# Changing a minibinder against a Shewanella cupin domain-containing protein

The target is a cupin domain-containing protein, or possibly one domain of it, from an uncultured Shewanella species.

Target sequence: MNISISSLLLVFYFFFNSYAYAQSSEAKQQGIAVDVITQSDISWDGSPLPSYPTGQPEVTILKITIQPGVSLPIHEHPYINAGILTKGQLTVVREDNGKTLHLKAGDSITELVNIWHYGKNEGKTPAEIIVFYAGVKGKPVTILEKNQKHTSP

Starting binder sequence: DIDALKKAMDELIDEYERIMSEDADAAEIDEFIELLQDFKQYLEDNYGDDDDDDDNFVSQASFYLSMMIRTLESRRRQ

Predicted complex (target, then binder):
């Protein structure tokens, strides 16, 4: 017998690994995969999204990095906007009622429109979110709330 | 002095709102962008390395300044 046990194991090893590789390659050979991350006509709190604005469109994509323990100021957006948290965690709070959304890396958000809110990083690592805004040229996509009821110093 | 910086931020936001509501010319917009960039740099140079920002003022001011600058730059291209 010219075939050893070691030779049979090596042939079986290559056959088994070729099969496993073929299964992985067939998944990649489909070439294109489409997953719906989000599809919505409402914001995350259940509020309906507004109609698209008139005027010359201007798309804005922001990458916002929020250090641990930091809160964004209270703000609102006059336009439809949506984002994906790519790193860390982020808590989004609707200001007037305290409704809260918790995001982890990989999560999407269909953000509030014309409603005051803020985000805060309650985690221990930086948060990174990429946000798309469907805005109008020359108009702000973020409207800031002033920090105080006005009283002279 | 944090109280003075908070007052300065409120004044910058007021001026921003005025510029956005009026037909400010390109030179006025460019001068204001420089002012916002200078104030942002001042905050970063003097407070950016310290985590003594207990009320998040410096981080929130940096966010405000970035949004105002970006909007003014977009308006400037109109």
């Amino acid at each position: 017998m010219n075939i050893s046990i070691s030779s049979l194991l090596l042939v079986f090893y290559f056959f088994f690994n070729s099969y496993a590789y073929a299964q992985s390659s067939e998944a990649k050979q489909q070439g294109i995969a489409v997953d719906v991350i989000t599809q919505s006509d409402i914001s995350w709190d259940g509020s309906p999204l507004p109609s698209y604005p008139t005027g010359q469109p201007e798309v804005t994509i922001l990458k916002i990095t929020i250090q641990p323990g930091v809160s964004l100021p209270i703000h609102e957006h006059p336009y439809i906007n949506a984002g994906i948290l790519t790193k860390g965690q982020l808590t989004v709070v609707r200001e007037d009622n305290g409704k809260t959304l918790h995001l982890k890396a990989g999560d999407s958000i269909t953000e509030l429109v014309n409603i005051w809110h803020y985000g805060k990083n309650e985690g221990k690592t930086p948060a990174e979110i990429i946000v798309f805004y469907a805005g109008v040229k020359g108009k702000p996509v973020t409207i800031l709330e002033k920090n105080q009821k006005h009283t002279s110093p | 002095d944090i109280d003075a910086l908070k007052k300065a931020m409120d004044e910058l936001i007021d001026e921003y709102e005025r510029i956005m509501s009026e037909d400010a010319d390109a030179a006025e917009i460019d001068e204001f962008i420089e002012l916002l960039q200078d104030f942002k740099q001042y905050l970063e140079d003097n407070y950016g390395d310290d985590d003594d920002d207990d009320d998040n003022f410096v981080s929130q001011a940096s966010f405000y300044l970035s949004m105002m600058i970006r909007t003014l730059e977009s308006r400037r291209r109109q």

All structures and outcomes here come from a structure prediction model, so real binding may differ.

## M67Q

This variant is predicted to bind better than the starting design. Met67, in the binder's third helix, lies against the target's Leu62 and Thr142, whereas Gln67 keeps only the Thr142 contact. A polar amide may be a better neighbour for the threonine hydroxyl. The variant becomes the reference, the best design so far, on which further changes are made.

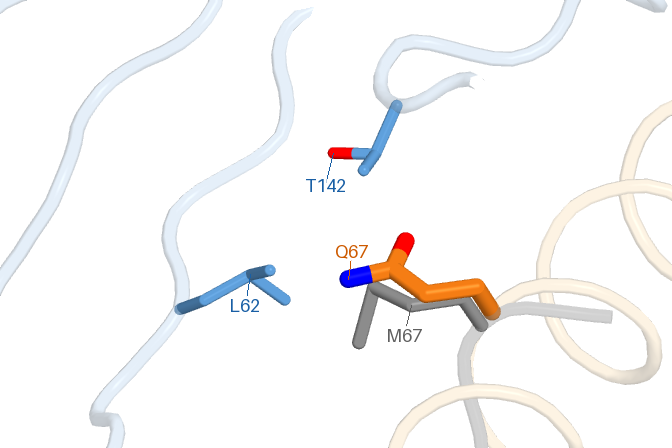
M67Q near target Leu62 and Thr142, with the old side chain in gray, the new one in orange and target residues in blue. Each close-up shows one of several predicted models, with close polar atoms joined by dashes; the description keeps to bonds found in a majority of the models.

## N56R

Predicted binding is greatly reduced. Asn56, in helix 3, rests against target Val70 and hydrogen-bonds to the backbone of Ser71. With arginine, the model cannot place the binder reliably, perhaps because the long, charged side chain cannot reproduce that close fit. Asn56 stays.

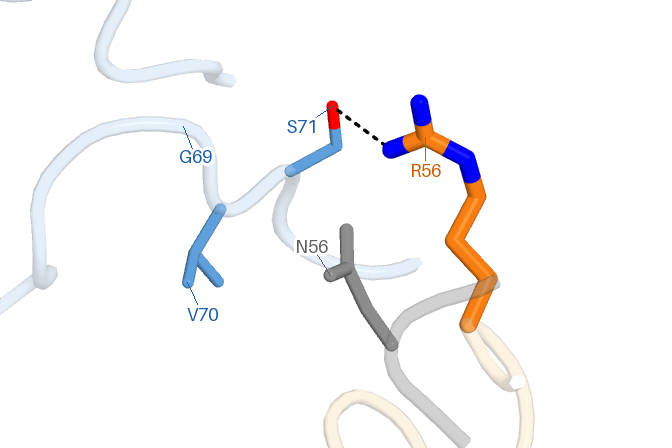
N56R beside target Gly69, Val70 and Ser71.

## R75K

Predicted binding is essentially unchanged. Arg75, in helix 3, sits near another positive charge, target Lys139, while Lys75 only grazes Gly138. Elsewhere, binder Ile13 comes to rest against target Lys149. These shifts bring no clear benefit, and the reference keeps arginine.

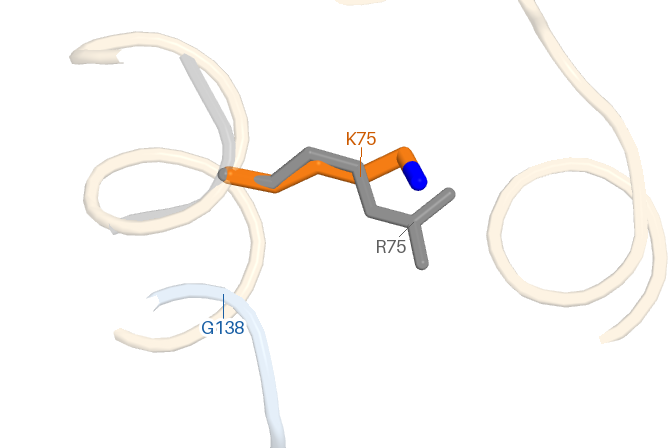
R75K near target Gly138.

## M9V and T71A

The pair scores below the reference. Position 9, in helix 1, has no lasting target contact with either residue, and in helix 3 Ala71 meets target Pro140 as Thr71 does. Binder Tyr64 gains a contact with target Pro73, and Arg75 no longer sits close to target Lys139.

Alanine may cover the proline less well, or valine may disturb the binder's own packing, but the effects cannot be separated. Neither change is kept.

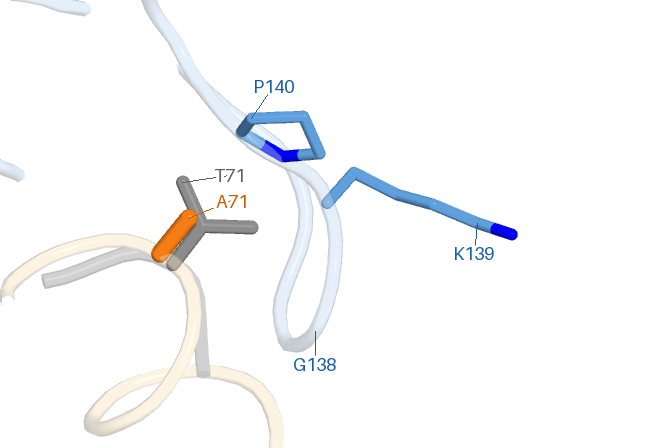
T71A beside target Gly138, Lys139 and Pro140.

## S74G

With glycine here, the binder is predicted to bind much worse. Ser74, late in helix 3, hydrogen-bonds to target Glu58 and to the backbone of Gly138. The variant has no dependable bound structure. Glycine lacks the hydroxyl and also tends to loosen helices, and either could explain the loss. Ser74 is retained.

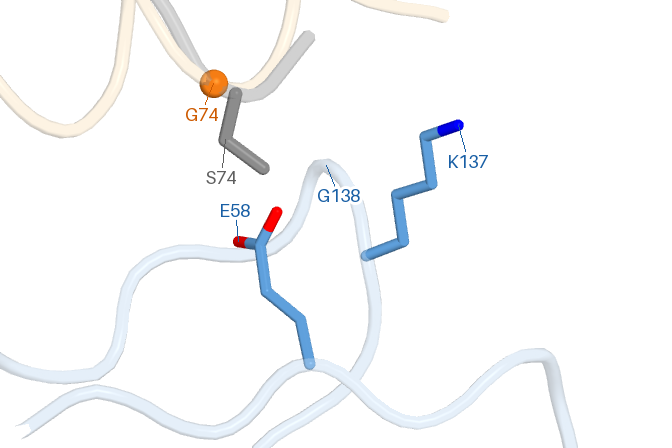
S74G with target Glu58, Lys137 and Gly138.

## T71F

This variant scores far below the reference. Binder Thr71 fits against target Pro140, and with phenylalanine the model finds no convincing arrangement of the complex. The ring is probably too bulky for the gap between helix 3 and this target loop, so threonine remains.

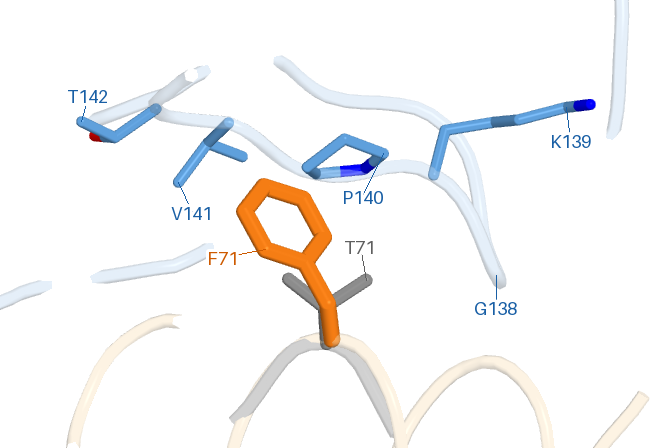
T71F, laid onto the reference pose, beside target residues Gly138 to Thr142.

## Y64K

Predicted binding is sharply reduced. Tyr64, midway along helix 3, leans on target Leu144, but the lysine variant's position on the target is uncertain. A charged amine is likely a poor partner for this nonpolar surface, and the change is dropped.

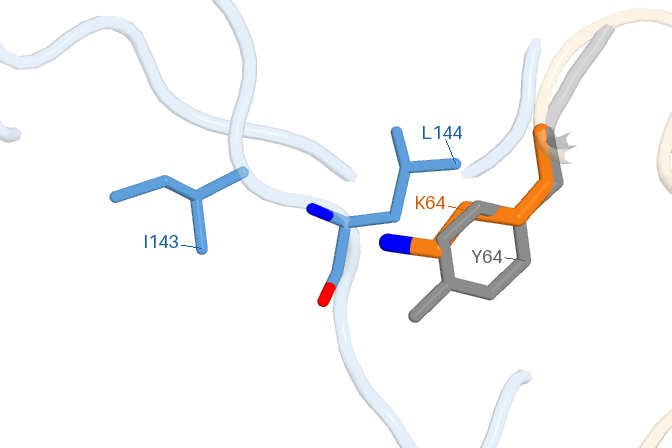
Y64K, laid onto the reference pose, near target Ile143 and Leu144.

## F63L

Leucine at this helix 3 position is predicted to bind far worse. Binder Phe63 covers target Leu72 and Pro73, and the variant cannot be placed with confidence. Leucine is also hydrophobic, so the loss suggests that the reach and flat face of an aromatic ring matter. Phe63 stays.

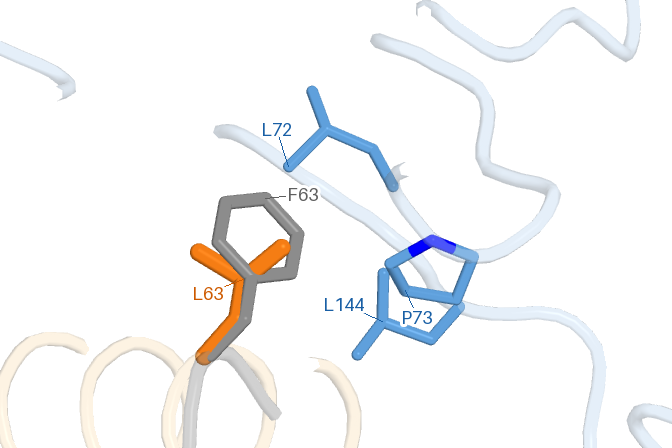
F63L, laid onto the reference pose, with target Leu72, Pro73 and Leu144.

## F63Y and R75F

Together these changes score well below the reference. One adds a hydroxyl to the ring that covers target Leu72 and Pro73. The other puts a bulky nonpolar ring in place of the arginine near target Lys139. No trustworthy complex emerges, and this variant alone cannot show which change is responsible. Both are discarded.

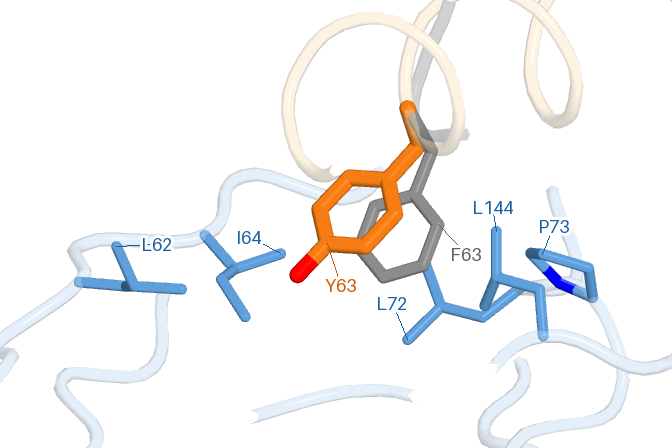
F63Y, laid onto the reference pose, among target Leu62, Ile64, Leu72, Pro73 and Leu144.

## I13L and Y64M

Predicted binding is improved. In helix 1, Ile13 has no persistent target contact, whereas Leu13 reaches target Lys146. In helix 3, Met64 keeps the tyrosine's contact with target Leu144 and adds Pro73. Binder Arg75 also ceases to sit close to target Lys139.

Flexible, nonpolar methionine may mould itself to the proline and leucine, while Leu13 may cover the hydrocarbon part of the lysine. Neither can be credited alone, and both enter the new reference.

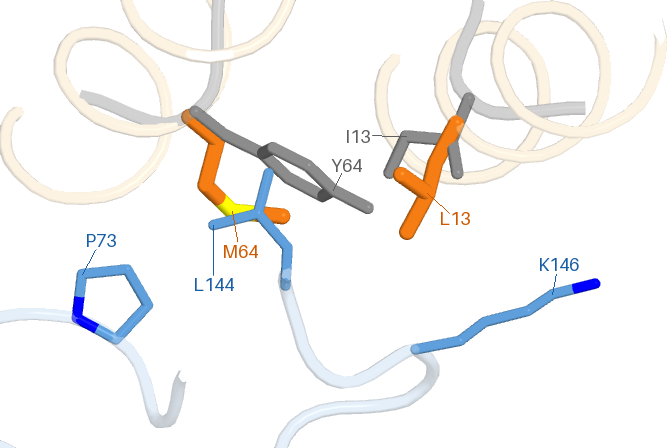
Y64M and I13L with target Pro73, Leu144 and Lys146.

## M64K

The variant is predicted to bind much worse. Binder Met64 spans target Pro73 and Leu144, and lysine again leaves the complex poorly defined. Both side chains are long and flexible, which points to the charge as the problem: tyrosine and methionine each offer an uncharged surface. Met64 is kept.

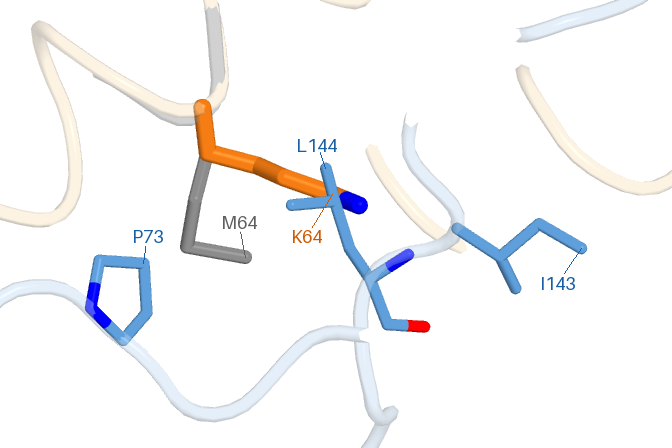
M64K, laid onto the reference pose, beside target Pro73, Ile143 and Leu144.

## S59D and R77E

This variant scores about level with the reference. Early in helix 3, serine and aspartate at position 59 both just brush target Val70. At the helix's far end, Arg77 forms a salt bridge with target Glu58 and a backbone hydrogen bond to Lys137. Glu77 instead forms a salt bridge with Lys137, while sitting near the like charge of Glu58.

With both charges on offer from the target, the reversal may simply trade one partner for another. The reference stands.

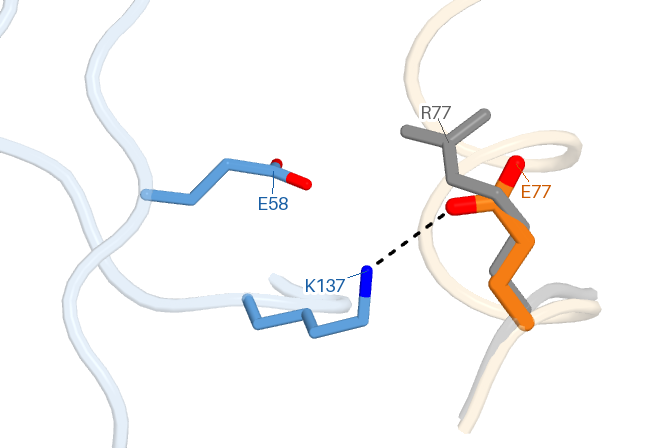
R77E with target Glu58 and Lys137.

## R70V and R75K

The two changes score above the reference. In helix 3, Arg70 lies against target Leu62, while the smaller Val70 lightly touches Thr60 and Leu62. Position 75 skims target Gly138 as either arginine or lysine.

The contacts do not readily explain the gain, though removing a long, charged side chain beside a leucine may help. R75K alone makes little difference on an earlier reference, which hints at R70V without isolating it. Both are carried forward.

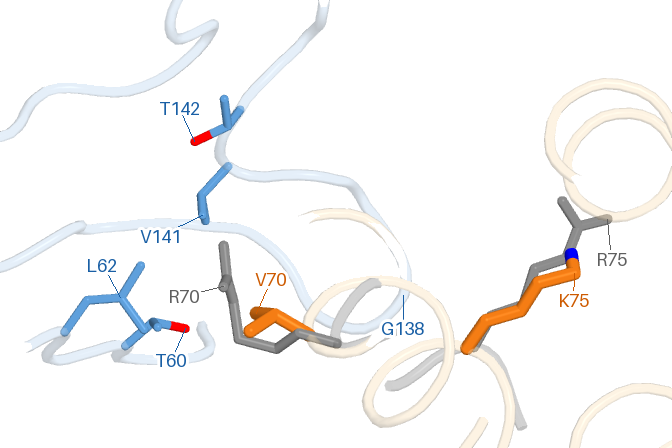
R70V and R75K with target Thr60, Leu62, Gly138, Val141 and Thr142.

## D14E and Q60M

Predicted binding is reduced. Asp14, in helix 1, forms a salt bridge with target Lys149, but Glu14 finds no steady partner. Gln60, in helix 3, hydrogen-bonds to the backbone of target Ser71 and lies over Leu72 and Pro73. Met60 touches all three but loses the hydrogen bond.

Binder Phe63 gains a contact with target Leu144, which apparently does not compensate. Either lost polar interaction could be responsible, and neither change is adopted.

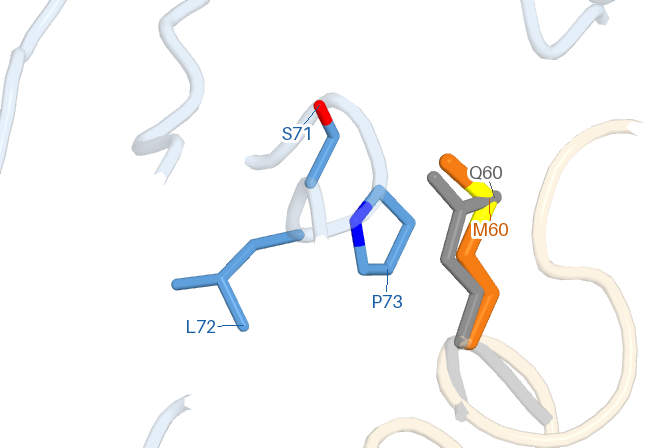
Q60M beside target Ser71, Leu72 and Pro73.

## Q78A

There is little change in predicted binding. Gln78, the binder's last residue, hydrogen-bonds to the backbone of target Lys137 and rests against Lys137 and Gly138. Alanine makes only faint contact with them. Interactions at a potentially mobile chain end may be worth little. The reference keeps Gln78.

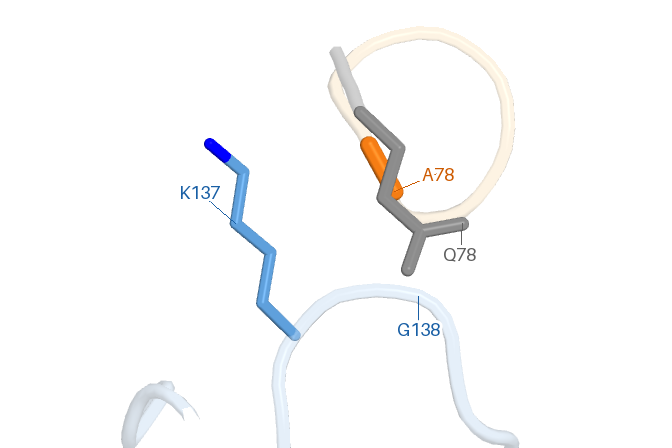
Q78A near target Lys137 and Gly138.

## I19L and D55K

The pair is predicted to bind about as well as the reference. Position 19, in helix 1, makes no regular target contact with either residue. Asp55, in helix 3, has none either, while Lys55 just reaches target Pro68 and Val70. Binder Phe63 also picks up target Ile64. Glancing contact with uncharged residues probably gives the lysine little to gain, and neither change is kept.

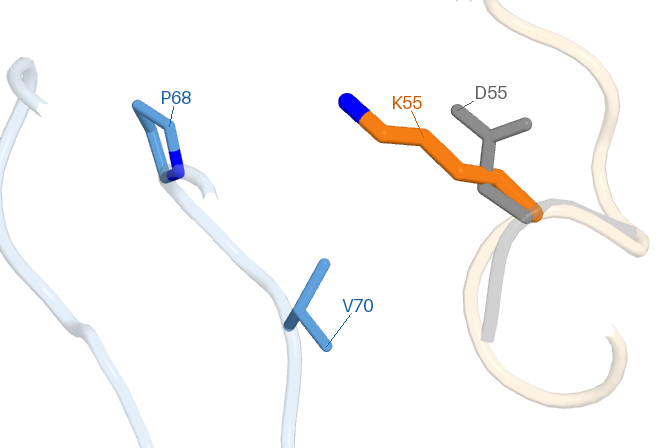
D55K near target Pro68 and Val70.

## A26K

Predicted binding stays much the same. Position 26 is in helix 2, away from the interface, and neither alanine nor lysine holds a contact with the target. The added charge has no target partner, and Ala26 remains.

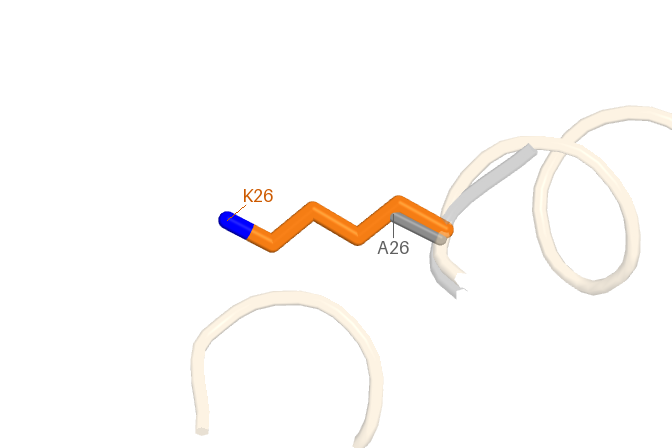
A26K, with no target residue close enough to be drawn.

## E31D

This variant also scores close to the reference. The change shortens an acidic side chain in helix 2 while preserving its charge, and neither form engages the target. Glu31 stays.

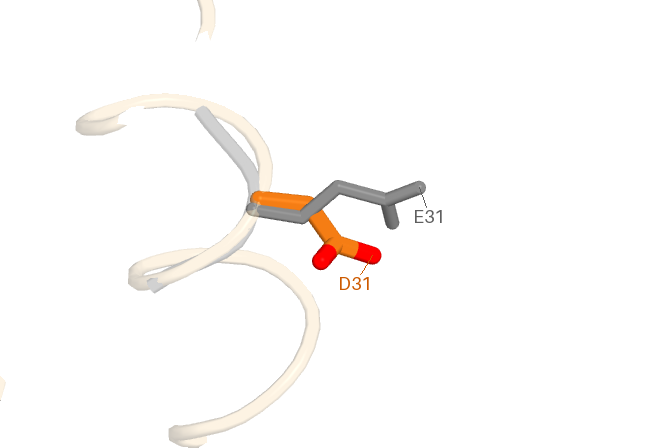
E31D, with no target residue near enough to appear.

## E17Q and F63Y

Predicted binding is about unchanged. Glu17, in helix 1, forms a salt bridge with target Lys146, which neutral Gln17 loses. Tyr63 covers target Leu72 and Pro73 just as phenylalanine does.

Unless the two effects cancel, the bridge is dispensable and the hydroxyl is tolerated. This casts suspicion on R75F in the earlier pairing with F63Y, although the reference has since changed. Neither change is taken up.

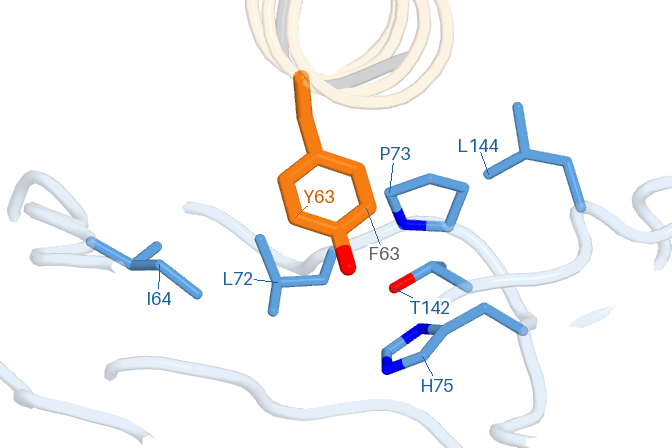
F63Y among target Ile64, Leu72, Pro73, His75, Thr142 and Leu144.

## The final design

The best design carries I13L, Y64M, M67Q, R70V and R75K. It is predicted to bind far better than the starting design, with a confidently modelled interface in which Gln67 also hydrogen-bonds to target Thr142 and Leu13 rests against target Lys149.

Final binder sequence: DIDALKKAMDELLDEYERIMSEDADAAEIDEFIELLQDFKQYLEDNYGDDDDDDDNFVSQASFMLSQMIVTLESKRRQ

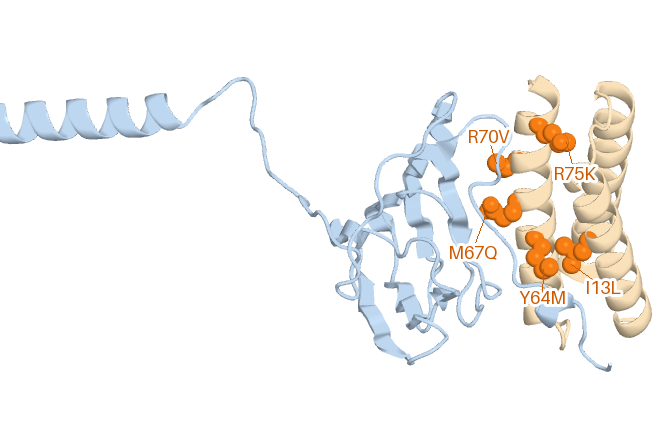
The final complex, with the target in pale blue, the binder in pale orange and the side chains that differ from the start as orange spheres.

## What this target wants from a binder

The predictions favor an interface carried by helix 3. At its centre, they favor an aromatic ring at binder position 63 over target Leu72 and Pro73, and an uncharged, largely nonpolar side chain such as methionine at 64 against Pro73 and Leu144. Glutamine at 67 suits target Thr142, and a compact threonine at 71 suits Pro140. Valine at 70 is favored together with lysine at 75.

Polar side chains flank this centre. The predictions favor keeping binder Asn56 and Gln60 for the backbone of target Ser71, and Ser74 for Glu58 and the backbone of Gly138. Helix 1 adds Leu13 and Asp14 beside target Lys149, though neither is tested alone. Binder positions 77 and 78 and the sampled sites in helix 2 appear more forgiving.

The changes to avoid, on these predictions, are arginine at 56, leucine at 63, lysine at 64, phenylalanine at 71 and glycine at 74. The pairs M9V with T71A, D14E with Q60M, and F63Y with R75F are also disfavored.